# Design review: a minibinder for DnaJ homolog subfamily B member 9

The target was DnaJ homolog subfamily B member 9 from Strongyloidea, possibly a single domain of it.

Target sequence: MSRLQNAKTFELPHTADGLCVDYYRILGVDPYATQEAIRAAYHARARLWHPDKNGGSEQSQQKFIQLQRAYVVLSDPNKRAIYDRFGAMGLDVAERCDEEQRQCMADFARSSKWAVGF

Starting binder sequence: SEEERKKKLKKIEEILLIMIIPVISKMRMGLKMFRAVVRMKEEAEEEGEDDEEVEKLEKIIEILDEKLEKLLEILEALIKALKKVKEAMNQ

Backbone model:
Amino acid sequence: MSRLQNAKTFELPHTADGLCVDYYRILGVDPYATQEAIRAAYHARARLWHPDKNGGSEQSQQKFIQLQRAYVVLSDPNKRAIYDRFGAMGLDVAERCDEEQRQCMADFARSSKWAVGF
Amino acid sequence: SEEERKKKLKKIEEILLIMIIPVISKMRMGLKMFRAVVRMKEEAEEEGEDDEEVEKLEKIIEILDEKLEKLLEILEALIKALKKVKEAMNQ
Repeated sequence: MSRLQNAKTFELPHTADGLCVDYYRILGVDPYATQEAIRAAYHARARLWHPDKNGGSEQSQQKFIQLQRAYVVLSDPNKRAIYDRFGAMGLDVAERCDEEQRQCMADFARSSKWAVGF
Repeated sequence: SEEERKKKLKKIEEILLIMIIPVISKMRMGLKMFRAVVRMKEEAEEEGEDDEEVEKLEKIIEILDEKLEKLLEILEALIKALKKVKEAMNQ
């Protein structure tokens, strides 16, 4: 519950080098992980790489930013669906869309059969 | 020249982005239509309409499904092309 407000924004944290390519690998979870597993993995890894606990090193700050970006994407069902289907470029395209267009992308990404309620 | 190559790639990137938005808009309209016809079929089944009416609606659903799959393939191809253009600009 505590992080849902952050998952509602579509804007993503900027990464310093822009090399984040596999959010599941960054969090250390499999691609079928539940939202609870994603949240638990984020908190565990955030504690390890938090700048306050690592002396504020550049390495720990970069890893912490990567963790935040991975969590922002994977904790939001719409962003996760777009990422899983269309990759990181799909997220870039979605940022240029209005909200209705983004929801459309997520609907197609989430369902192979157009998500009608059976 | 290298500058001309990057200028051309940037123009291609812009064209692809311009093409992507109308494709998404068509997908949105098609999805609305698909869902509406599925609802019509479900209502016809509940009201006990004959098999001919339900079959007609099922055929329309199949046509819409095929069109939506083609639009999704086009979108995926455009996004893939956009990725390749961005990779080429970074070389």

All structures and binding effects described here are computed predictions and should not be taken as experimental results.

## 1. Ile24Thr

The predicted effect of Ile24Thr was much weaker binding. On the binder's first helix, Ile24 had packed against the target's Gln101 and Met105. Threonine hydrogen-bonded to Gln101 but lost Met105, and binder Leu72 lost target Trp114. The new bond apparently could not replace that hydrophobic packing. The starting design remained the running best.

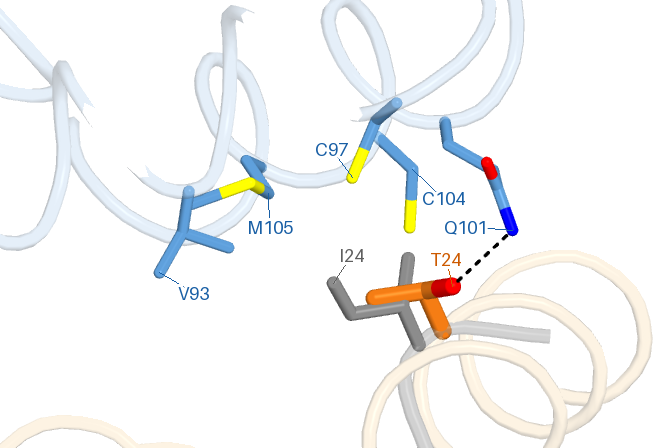
Ile24Thr beside target Gln101, Cys104 and Met105, with the old side chain gray, the new one orange and target residues blue. Each close-up shows one of several predicted models, with close polar atoms joined by dashes; a bond that most other predictions lack is treated as absent in the text.

## 2. Lys83Leu

Next to the running best, the Lys83Leu variant was predicted to bind about equally well. Lys83, on the second helix, had only grazed the target's Met89, while leucine rested against Leu19 in a target loop. That hydrophobic contact seemed to add little, and the change was not kept.

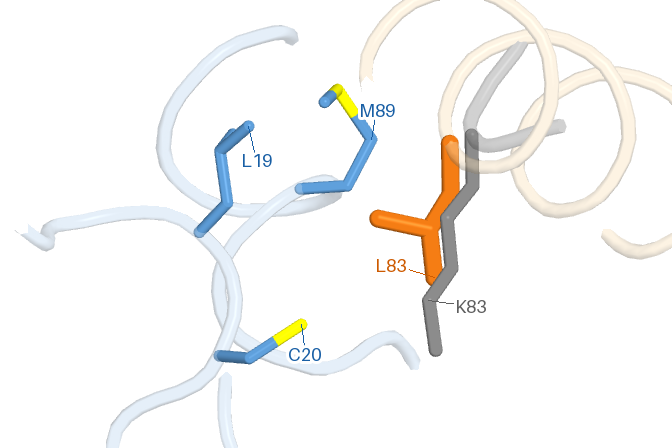
Lys83Leu with target Leu19, Cys20 and Met89.

## 3. Arg28Glu

With Arg28Glu in place, modelled binding stayed about the same. Arg28, on the first helix, had packed against the target's Glu100 and Cys104 and formed a salt bridge with Glu100. Glutamate kept the packing but brought like charges together. Binder Lys32 took over the salt bridge, which may have cushioned the reversal. Arg28 stayed.

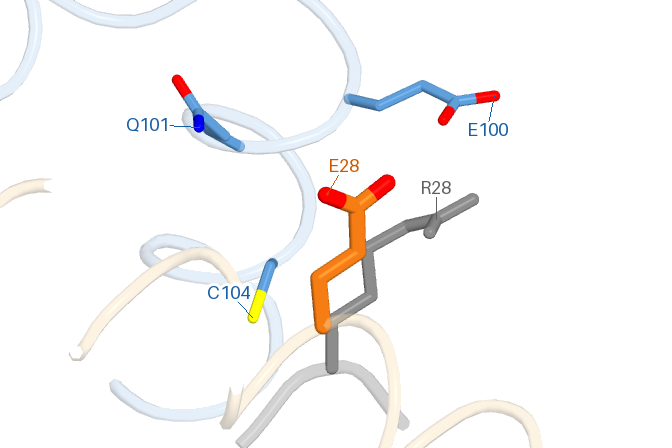
Arg28Glu with target Glu100, Gln101 and Cys104.

## 4. Glu76Pro

Glu76Pro was expected to weaken binding greatly. Glu76 had formed a salt bridge with the target's Arg85 and lain against its Phe86. The variant could not be placed reliably on the target. Proline removes both the charge and a backbone hydrogen-bond donor, so it may also have distorted the second helix. It was dropped.

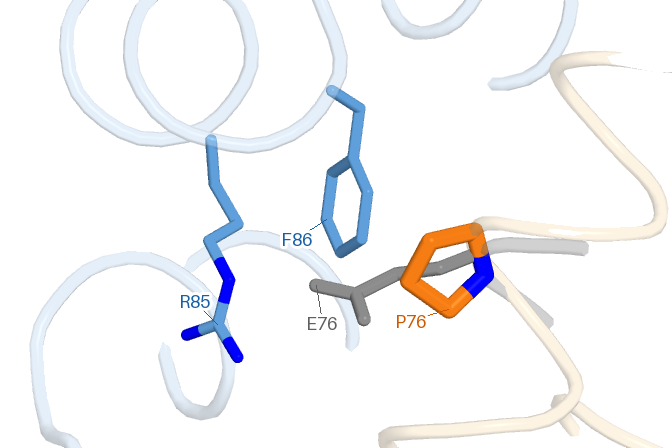
Glu76Pro, laid onto the earlier design's pose, with target Arg85 and Phe86.

## 5. Leu75Phe

Predicted binding with Leu75Phe improved. Leu75, on the second helix, had touched the target's Phe86, and phenylalanine kept that contact while reaching Met105 too. Binder Ile79 shifted from target Phe86 to Val93. The larger ring probably filled the hydrophobic space between target helices more completely. This design became the running best.

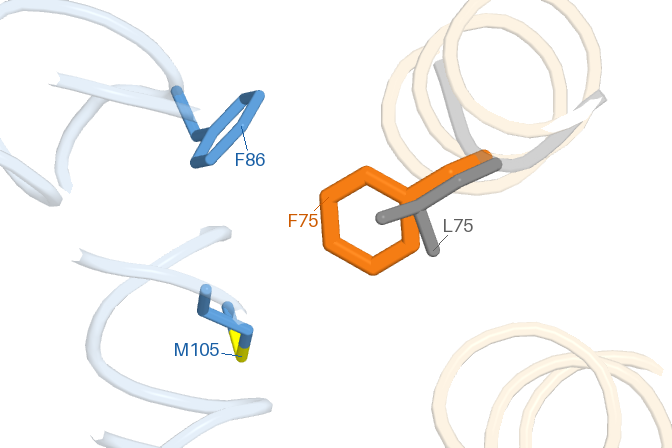
Leu75Phe with target Phe86 and Met105.

## 6. Arg35Tyr

The computed effect of Arg35Tyr was weaker binding. From the first helix, Arg35 had made a salt bridge with the target's Asp107 and a hydrogen bond to the backbone of its Trp114. Tyrosine kept the hydrogen bond and packed on Trp114, but the salt bridge disappeared, as did binder Leu31's contact with Asp107. The charge pair seemed worth more than the added packing, and Arg35 was retained.

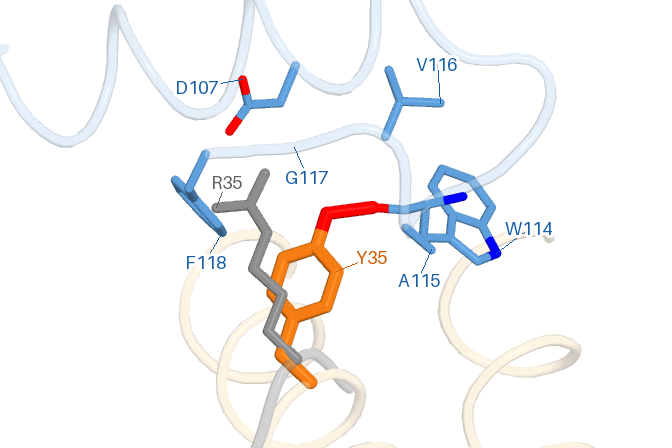
Arg35Tyr with target Asp107 and the loop from Trp114 to Phe118.

## 7. Phe34Leu

Compared with the running best, the Phe34Leu variant was predicted to bind less well. In the running best, this first-helix phenylalanine had no consistent target contact, whereas leucine packed against the target's Trp114. The contacts therefore did not explain the loss. Phe34 stayed.

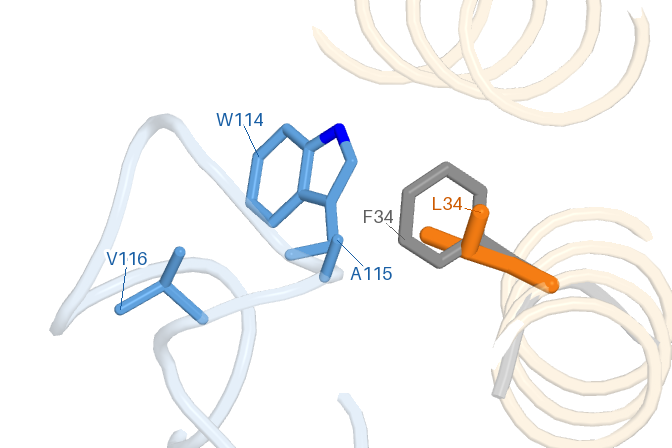
Phe34Leu with target Trp114, Ala115 and Val116.

## 8. Arg28Ile

With Arg28Ile, the binder was modelled as holding the target about as well as before. Isoleucine gave up arginine's salt bridge but still packed against the target's Glu100 and Cys104, and added Gln101. Binder Lys32 again paired with Glu100, suggesting that position 28 need not supply the charge. The running best was unchanged.

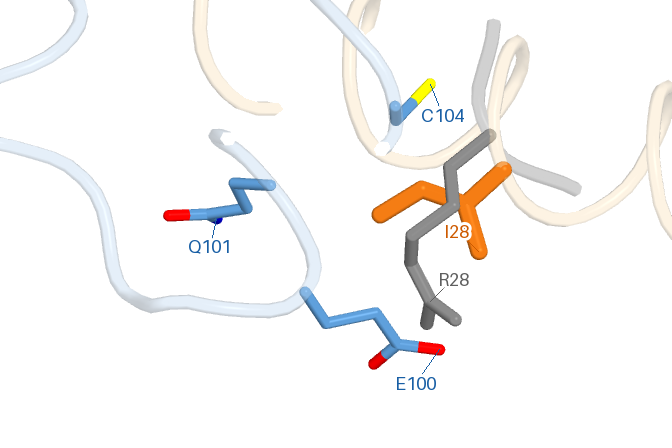
Arg28Ile with target Glu100, Gln101 and Cys104.

## 9. Leu72Trp

Leu72Trp was expected to weaken binding sharply. Leu72, on the second helix, had nestled among the target's Phe86, Phe108 and Trp114. Tryptophan kept these contacts and added Arg85, while binder Lys83 gained a hydrogen bond to the target's Phe86 backbone. However, binder Glu76 lost target Phe86 and binder Ile79 lost target Val93. The double ring may have been bulky enough to unseat its neighbors, and it was not kept.

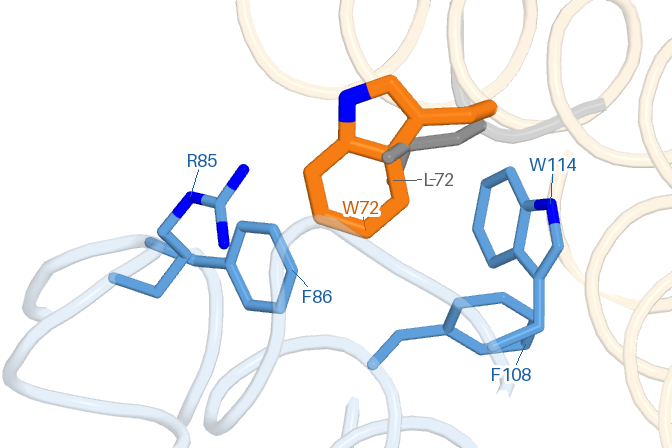
Leu72Trp, with the old binder laid onto the new pose, among target Arg85, Phe86, Phe108 and Trp114.

## 10. Leu68His

Computed binding with Leu68His worsened greatly. Leu68, on the second helix, had packed against the target's Phe108 and Trp114. The variant gave no dependable bound structure, so its contacts could not be read. A polar imidazole was plausibly a poor substitute for leucine against these aromatic rings. Leu68 stayed.

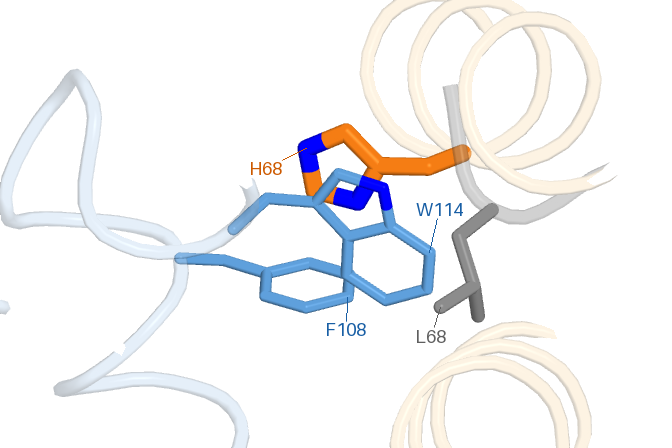
Leu68His with target Phe108 and Trp114.

## 11. Lys86Leu

The predicted effect of Lys86Leu was a loss of binding strength. Near the end of the binder's second helix, both lysine and leucine packed against the target's Met89, so the contacts offered no clear cause. The lysine was retained.

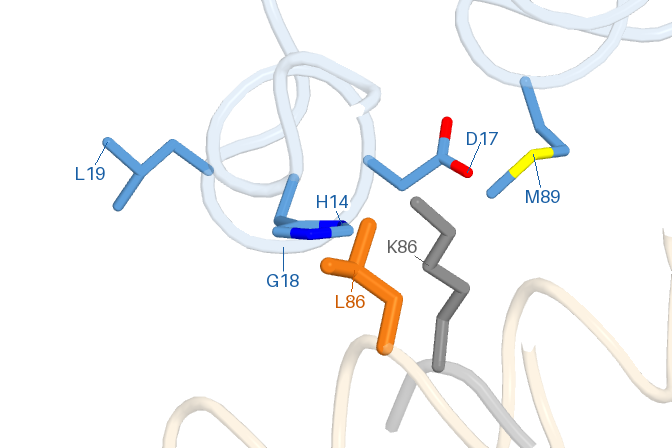
Lys86Leu with target Asp17, Leu19 and Met89.

## 12. Glu76Gln

Next to the running best, the Glu76Gln variant was predicted to bind worse. Glutamine preserved the packing on the target's Phe86 but lost the salt bridge to its Arg85. Because the side chains are nearly the same shape, the missing charge was the probable cause. Glu76 stayed.

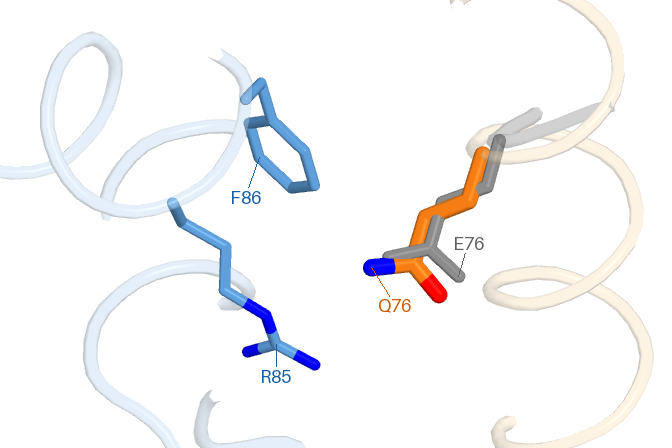
Glu76Gln with target Arg85 and Phe86.

## 13. Leu17Ile

With Leu17Ile in place, modelled binding was weaker. Both side chains packed against the target's Arg96 from the first helix, leaving the difference unexplained by contacts. Isoleucine branches closer to the backbone and may have fitted less comfortably. The change was dropped.

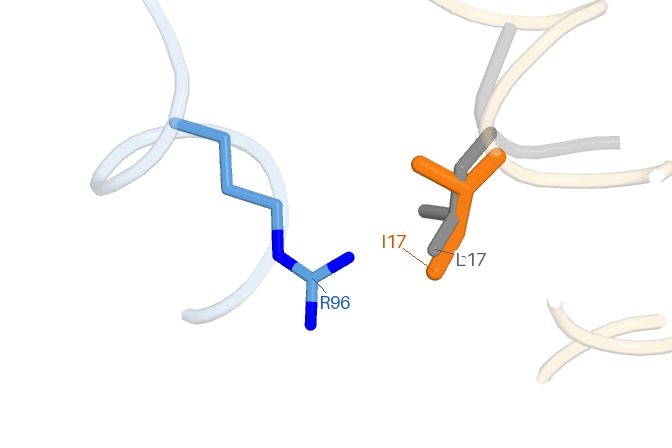
Leu17Ile with target Arg96.

## 14. Leu72Tyr

Leu72Tyr was expected to leave binding roughly as it was. Tyrosine kept leucine's contacts with the target's Phe86, Phe108 and Trp114 and hydrogen-bonded to its Arg85. Binder Ile21 gained packing on target Arg96, binder Asp65 a salt bridge to target Lys113, and binder Lys83 a hydrogen bond to the target's Phe86 backbone.

Against that, binder Glu76 lost target Arg85 and Phe86, and binder Leu68 lost target Phe108. Gains and losses appeared to cancel, with the single ring tolerated where tryptophan had not been. Leu72 stayed.

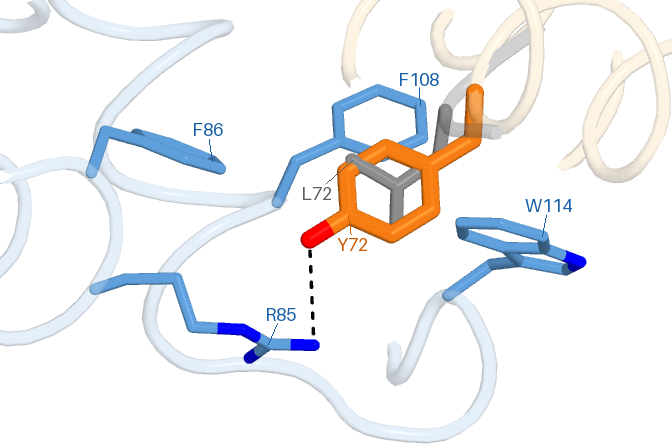
Leu72Tyr with target Arg85, Phe86, Phe108 and Trp114.

## 15. Met27Tyr

Predicted binding with Met27Tyr fell steeply. Met27, on the first helix, had lain against the target's Phe108, and no trustworthy placement emerged for the variant. A rigid ring may not have fitted where flexible methionine could. Met27 was retained.

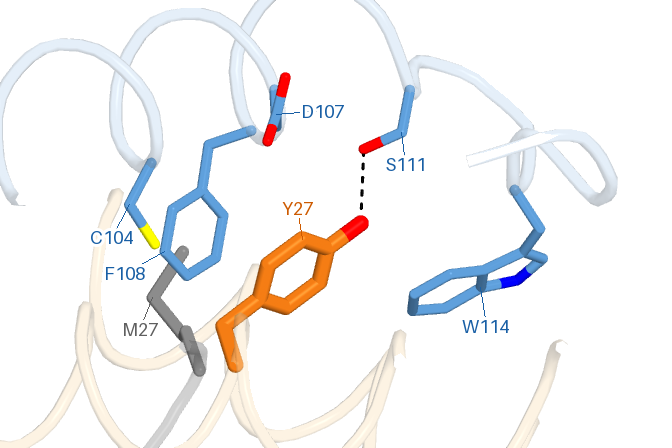
Met27Tyr with target Cys104, Asp107, Phe108 and Trp114.

## 16. Arg28Val

The predicted effect of Arg28Val was stronger binding. Valine lost arginine's salt bridge but packed against the target's Glu100, Gln101 and Cys104. Binder Lys32 paired with Glu100, and binder Lys83 hydrogen-bonded to the target's Phe86 backbone. Isoleucine had made the same local contacts without a gain, so valine's smaller size may have mattered, though the contacts did not settle this. The design, which also carried Leu75Phe, became the running best.

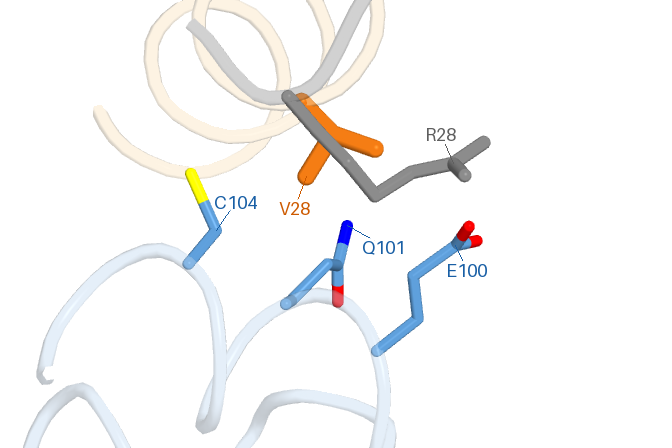
Arg28Val with target Glu100, Gln101 and Cys104.

## 17. Leu68His

Against the new running best, the Leu68His variant was predicted to bind far worse. This time its contacts could be read: histidine kept the target's Trp114 but lost Phe108, and binder Leu31 lost Phe108 too. That supported the inference that this aromatic patch needed a nonpolar partner here. The change was not kept.

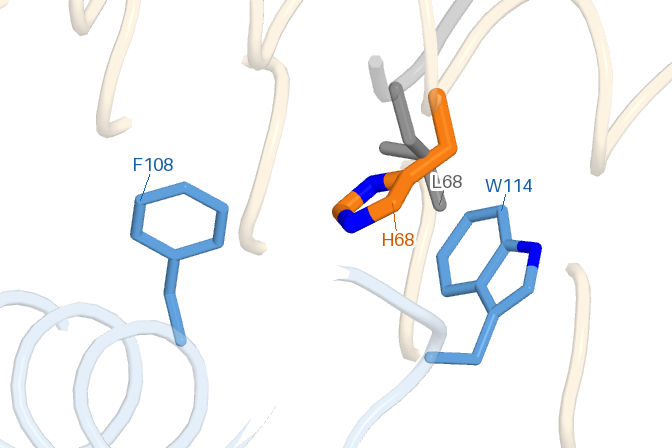
Leu68His with target Phe108 and Trp114.

## The final design and what the target favors

The best design overall carried Leu75Phe and Arg28Val. It was predicted to bind far better than the start, with a confidently modelled interface.

Final binder sequence: SEEERKKKLKKIEEILLIMIIPVISKMVMGLKMFRAVVRMKEEAEEEGEDDEEVEKLEKIIEILDEKLEKLLEIFEALIKALKKVKEAMNQ

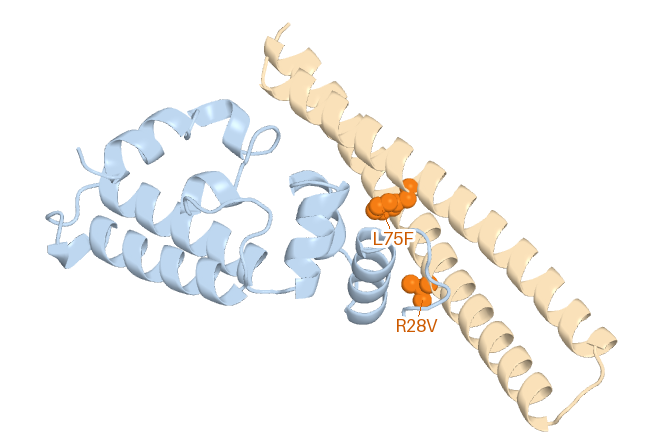
The final complex, with the target pale blue, the binder pale orange and the side chains that differ from the start as orange spheres.

The predictions favored a closely fitted hydrophobic core. Binder Met27, Leu31, Leu68 and Leu72 covered the target's Phe108 and Trp114, while binder Ile24 and Phe75 met its Met105. Binder Ile20, Ile79 and Leu82 extended that surface over target Val93 and Met89, though they were never varied. Position 75 benefited from an aromatic ring reaching target Phe86 and Met105, and position 28 did best with a small, nonpolar valine.

Around the core, the predictions favored a negative charge at binder position 76 for target Arg85 and a positive one at 35 for target Asp107. Binder Lys32 could serve target Glu100. Binder Leu17, Phe34 and Lys86 were also preferred to their replacements, for reasons the contacts left unclear.

The changes to avoid were polar side chains at binder positions 24 and 68, oversized rings such as tyrosine at 27 or tryptophan at 72, and proline at 76. An added contact was no guarantee of better predicted binding, especially when neighboring residues lost theirs.